A tryptophan in a loop, flanked by two acidic residues, is the most distinctive feature of this site. It belongs to the target, a pyridoxamine 5'-phosphate oxidase N-terminal domain-containing protein, and the binder is a nanobody. Every structure and every ranking below came from a computer model; none was measured at the bench.

Target: MPVKRASRKVREPKASRPHMPGYGIPKGKEGLLSWSWAEQRLEKSHNYWISTARPDGTPHTMVVWGLWLDGRFYFSTGQKSRKARNLAANPRCVICSDRAEQAVIVEGVAELVNDHAFRKQFGDLYQKKYDWDMKDFAEPIYVVRPRVAFGLFERKFMGSATRWTFE

Starting binder: QVQLQESGGGLVQAGGSLRLSCAASGSIGSMDAMGWYRQAPGKLRELVAAIILWDDTMYADSVKGRFTISRDNAKNTVYLQMNSLKAEDTAVYYCNAQYRGGEKIYKYWGQGTQVTVSS

Residues are numbered sequentially along each chain, not by an antibody scheme. The tryptophan is target W132. In the starting model, binder A33 (CDR1), A50 and I52 (CDR2) and Q98 (CDR3) all packed against it. Beside it, L53 and W54 of CDR2 covered a hydrophobic strand, target M62 to W65. Charge framed the rest: binder D55 and D56 paired with target K83, K64 with E139, and K107 with D131. The starting design was the first incumbent.

### Variant 1: I52W/D56Y

Both substitutions fell in CDR2. The variant was predicted to bind far more weakly, so the incumbent stayed. I52 had packed on target W65 and W132, while D56 had hydrogen-bonded to T77 and formed a salt bridge with K83. The model gave no reliable placement for the variant, so its new contacts are unknown. A likely factor is that tyrosine lacks the negative charge that had faced K83.

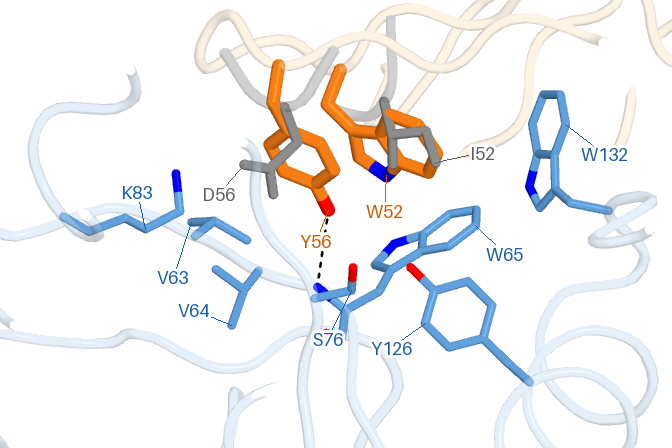
Substitutions D56Y and I52W near target W65, K83 and W132, with the old side chains in gray, the new ones in orange and the target's residues in blue. Throughout, dashed lines are the polar contacts of just the one model drawn; the text goes by what most predictions agree on, which may be fewer bonds.

### Variant 2: W54G/Q98R

One substitution was in CDR2, the other in CDR3. Together they were predicted to destabilize the complex severely, and the incumbent was kept. W54 had packed on target M62 and V63; the side chain of Q98 had hydrogen-bonded to the backbone of Y130 and rested on W132. Again no dependable pose emerged. Glycine has no side chain with which to cover M62 and V63, which may have contributed.

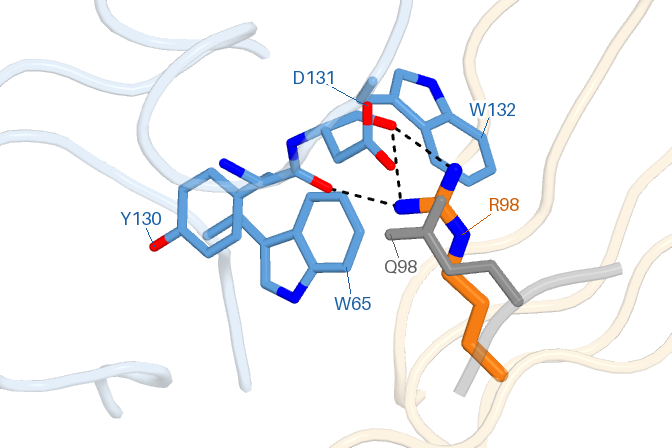
Substitution Q98R, with target W65, Y130, D131 and W132.

### Variant 3: D32V/R100L

These substitutions sat in CDR1 and CDR3, both near target H46. The predicted effect was strongly negative, leaving the incumbent in place. D32 had made only slight contact with H46 and W65, whereas R100 had hydrogen-bonded to H46 and packed on it. The binder's new position could not be modelled with confidence. Neither valine nor leucine has a side chain able to hydrogen-bond with H46, a plausible part of the loss.

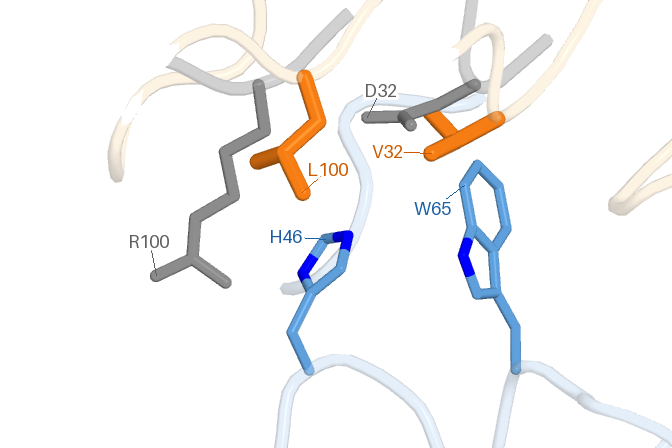
Substitutions D32V and R100L beside target H46 and W65.

### Variant 4: D32E/T57E

Here CDR1 and CDR2 each received a glutamate. The variant ranked better and became the incumbent, carrying E32 and E57 forward. D32 had only grazed H46 and W65; E32 hydrogen-bonded to H46 and packed on W65. Glutamate's extra length probably helped it reach them. Residue 57 touched the target only lightly before and after, near E139 and then also G78, so its share is unclear.

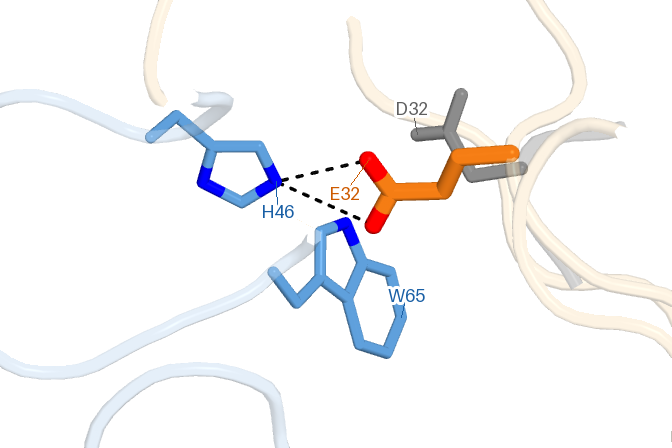
Substitution D32E, with target H46 and W65.

### Variant 5: L53T/W54Q

Two neighboring CDR2 residues were changed. The variant was far inferior by the score, and the incumbent held. L53 had packed on target V63, V64 and W65, and W54 on M62. No trustworthy pose replaced that arrangement. Both new side chains are more polar than the old, which probably suited this hydrophobic strand poorly.

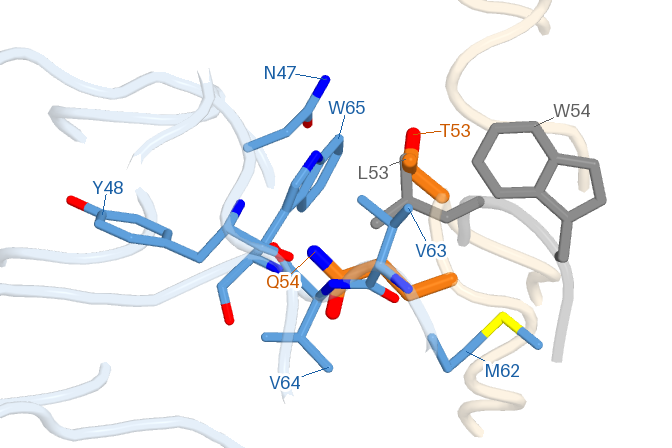
Substitutions L53T and W54Q, with the variant laid onto the earlier design's pose near target M62, V63, V64 and W65.

### Variant 6: E32D/R100N

This variant returned residue 32 to aspartate and shortened residue 100 in CDR3. It was predicted to bind much more weakly; the incumbent did not change. E32 and R100 had both hydrogen-bonded to target H46, with E32 also packing on W65. The variant's contacts could not be read from an uncertain model. Both replacements are shorter, so reduced reach toward H46 is a reasonable suspicion.

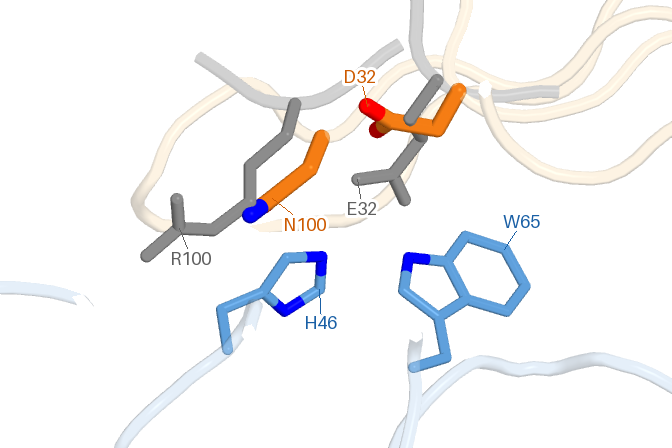
Substitutions E32D and R100N around target H46 and W65.

### Variant 7: A33V/I105F

Substitutions in CDR1 and CDR3 each enlarged a hydrophobic side chain. The variant ranked worse, and the incumbent remained. Yet V33 kept A33's packing on target W132 and added W65, while F105 packed on H46, K129, Y130 and D131, where I105 had made only light contact. Elsewhere, M58 lost its packing on M134. These contacts do not readily explain the result.

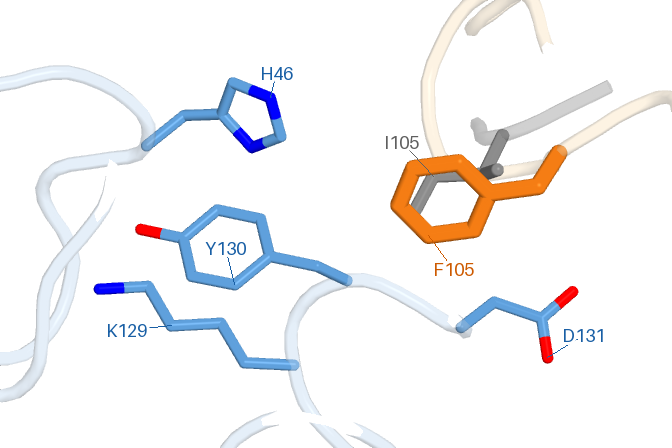
Substitution I105F, with target H46, K129, Y130 and D131.

### Variant 8: E32I/D56N

CDR1 lost an acid to isoleucine, and CDR2 lost one to asparagine. The predicted effect was severely negative, so neither substitution was kept. E32 had hydrogen-bonded to target H46, and D56 had joined T77 and K83. No confident arrangement was available to show what took their place. Isoleucine's side chain cannot hydrogen-bond to H46, which may have mattered.

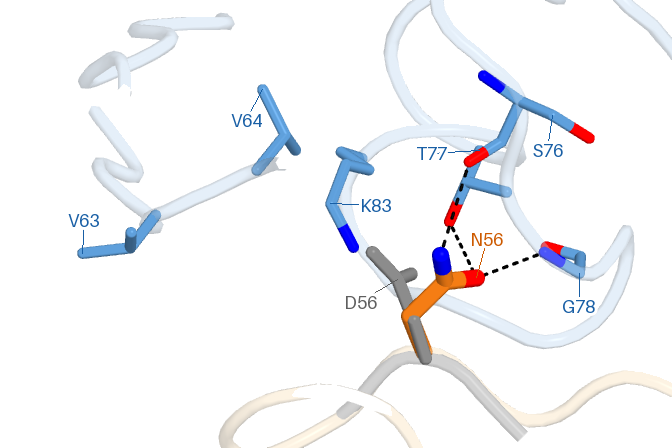
Substitution D56N near target V63, T77 and K83.

### Variant 9: D56N/M58F

Both substitutions lay in CDR2. This variant was predicted to stabilize the complex and became the incumbent with N56 and F58. D56's salt bridge with target K83 gave way to a hydrogen bond; N56 also bonded to T77 and, through its side chain, to the backbone of V63. F58 kept M58's packing on M134, F137 and E139 and added S76 and T77. The broader set of contacts is a likely reason, though the two substitutions were not separated.

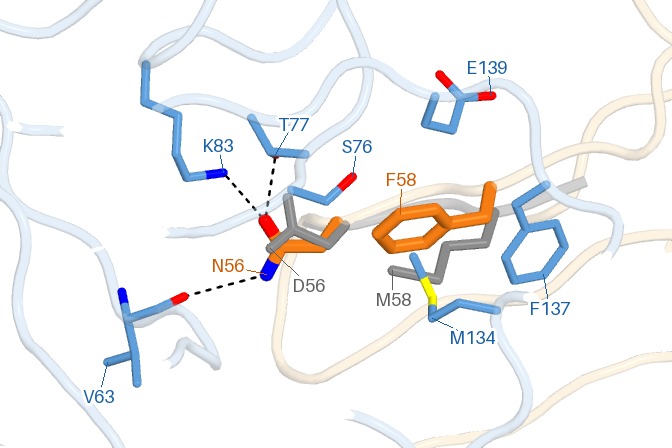
Substitutions M58F and D56N, with target V63, T77, K83, M134 and F137.

### Variant 10: A33L/N96Y

A larger residue entered CDR1 and an aromatic one entered CDR3. The variant ranked better and became the incumbent, now with L33 and Y96. L33 packed on target W65 as well as W132, while residue 96 only brushed W132 before and after. Around them, Y37 gained a hydrogen bond to W132, and L47 and F58 packed on it; Q98 lost its packing there. Fuller contact with W132 probably helped, but the credit cannot be divided.

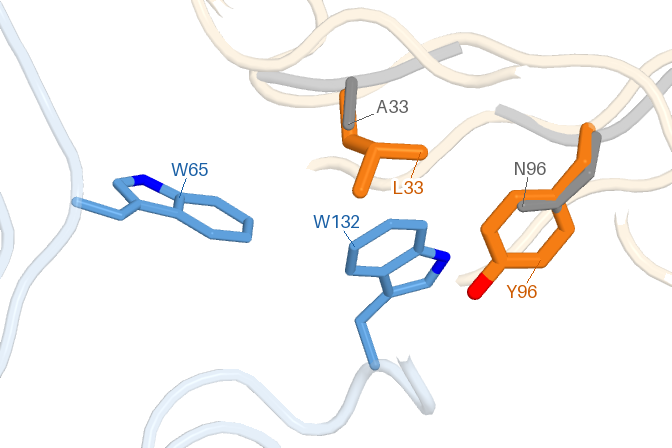
Substitutions A33L and N96Y beside target W65 and W132.

### Variant 11: W54S/R100L

These substitutions were in CDR2 and CDR3. The variant was predicted to bind more weakly, and the incumbent stayed. W54's packing on target M62 and V63 was replaced by hydrogen bonds, from S54's side chain to the backbone of W65 and from its own backbone to T77. L100 still packed on H46 but lost the hydrogen bond. N56 also lost its bonds to V63 and K83. Serine's small side chain probably could not replace the tryptophan's hydrophobic cover.

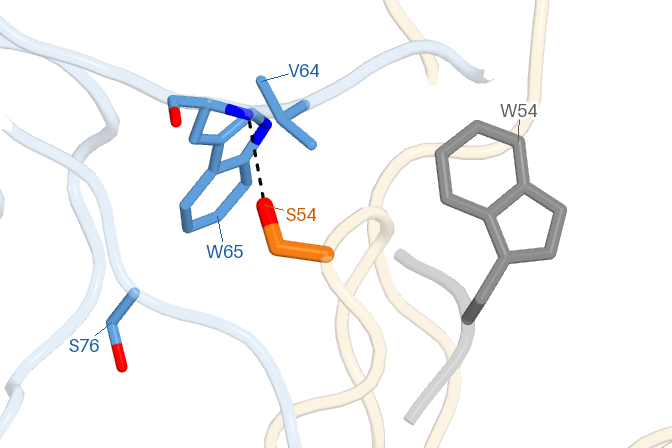
Substitution W54S, with the old binder laid onto the new pose near target V64, W65 and S76.

### Variant 12: N56L/Y59N

Both substitutions were in CDR2. The complex was predicted to be heavily destabilized, and the incumbent was retained. L56 packed on target S76, T77 and E139, but N56's hydrogen bonds to V63, T77 and K83 disappeared. Residue 59 lost its backbone hydrogen bond to E139, and K64 lost its salt bridge with the same residue. Leucine's inability to hydrogen-bond through its side chain fits part of this loss.

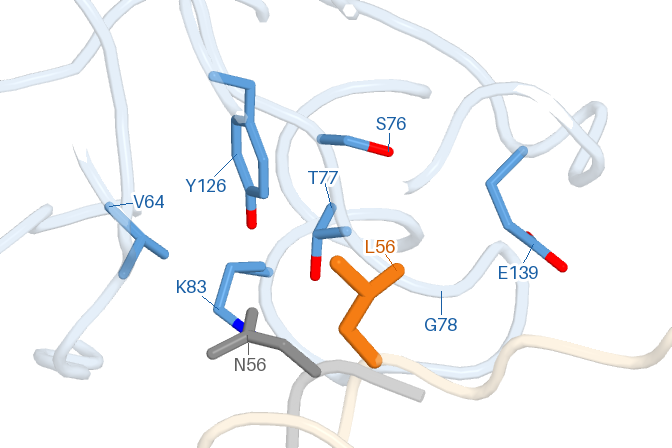
Substitution N56L, with target S76, T77, K83 and E139.

### Variant 13: L33I/N56I

Isoleucine entered both CDR1 and CDR2. The variant ranked far worse, so the incumbent was unchanged. I33 still packed on target W65 and W132, but I56 made only faint contact where N56 had hydrogen-bonded to V63, T77 and K83. Y37 and F58 also lost their contacts with W132, although Y96 now packed there. Replacing a polar side chain with a purely hydrophobic one at residue 56 is a likely contributor.

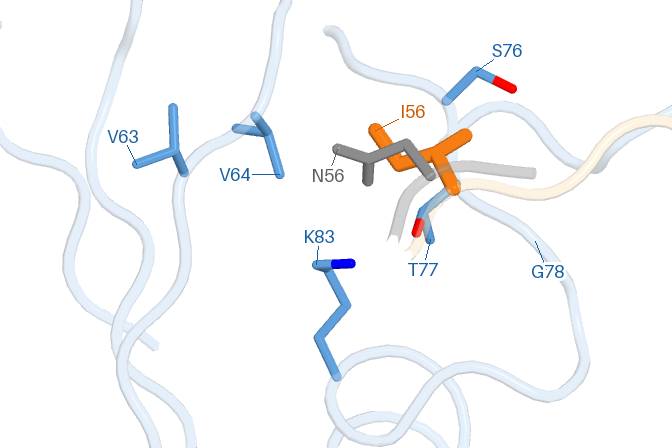
Substitution N56I near target V63, T77 and K83.

### Variant 14: N56D/F58M

This variant restored two earlier CDR2 residues. It was inferior by the score, and the incumbent kept N56 and F58. M58 packed on the same target residues as F58: S76, W132, M134, F137 and E139. D56 regained its salt bridge with K83 and kept a hydrogen bond to T77, but the bond to V63's backbone was gone. That lost bond may have outweighed the gained charge pairing.

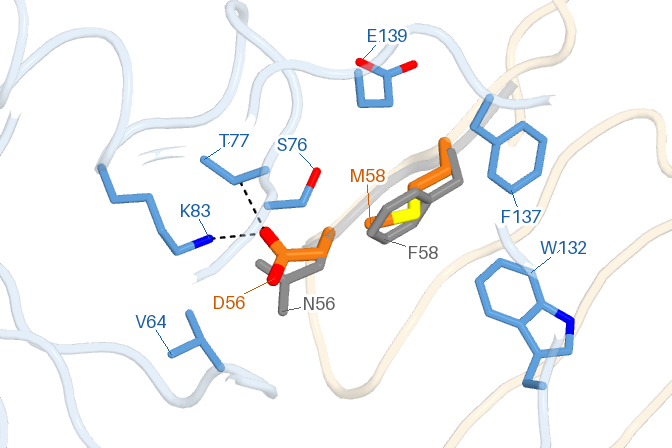
Substitutions F58M and N56D, with target S76, T77, K83, W132 and F137.

### Variant 15: D55N/Y96F

The substitutions were in CDR2 and CDR3. The variant was predicted to bind more weakly, leaving the incumbent as it was. N55 still packed on target M62, but its salt bridge with K83 became a hydrogen bond. F96, like Y96, scarcely met W132, and W54 lost its packing on V63. Loss of the negative charge opposite K83 is a plausible cause.

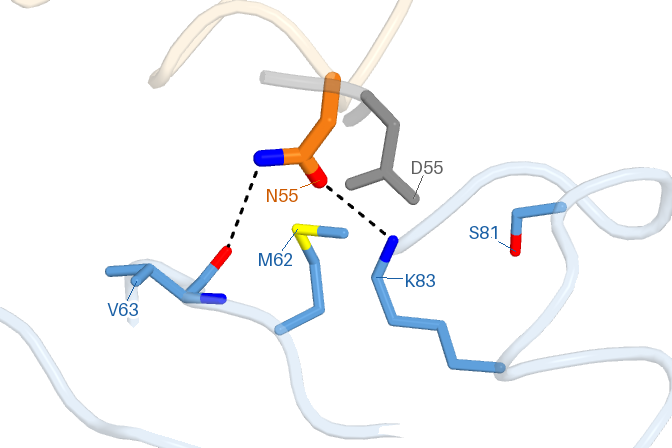
Substitution D55N, with target M62, V63 and K83.

The best design overall was therefore variant 10, predicted to bind far more tightly than the starting design, with moderate confidence in its modelled interface.

Final binder: QVQLQESGGGLVQAGGSLRLSCAASGSIGSMELMGWYRQAPGKLRELVAAIILWDNEFYADSVKGRFTISRDNAKNTVYLQMNSLKAEDTAVYYCYAQYRGGEKIYKYWGQGTQVTVSS

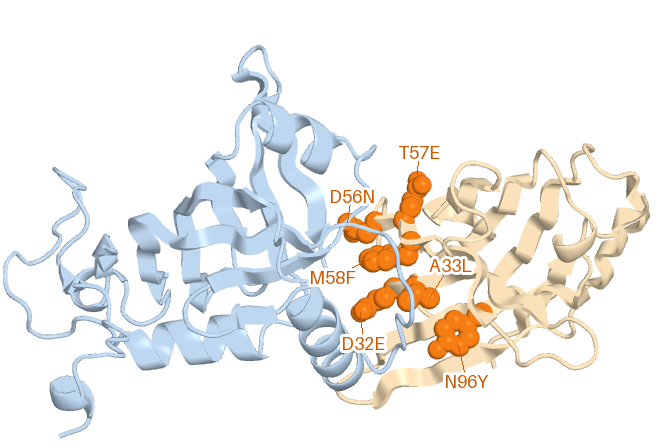
The whole final complex, with the target in pale blue, the binder in pale orange and the side chains that differ from the start as orange spheres.

### What this target wants from a binder

The predictions favored a hydrophobic center with polar and charged edges. Around target W132 and W65, leucine at residue 33 appeared in the best design; valine and isoleucine appeared in losing variants, though always with a second substitution. Along M62 to W65, L53 and W54 were best left hydrophobic and large: glycine, glutamine and serine at residue 54 all accompanied losses.

Residue 56 needed a side chain that can hydrogen-bond to T77 and K83. Tyrosine, leucine and isoleucine there all came with large losses. Asparagine with F58 outranked aspartate with M58 in both directions, but the pair was never split. At residue 55, the predictions leaned toward keeping the negative charge opposite K83.

Near H46, glutamate at residue 32 and arginine at residue 100 were favored, while shorter or hydrophobic replacements came with losses. K64 and K107 suited the acids E139 and D131, although neither lysine was itself varied. The main things to avoid were small or polar residues against the hydrophobic strand, and hydrophobic ones where K83, T77 or H46 offered a polar partner.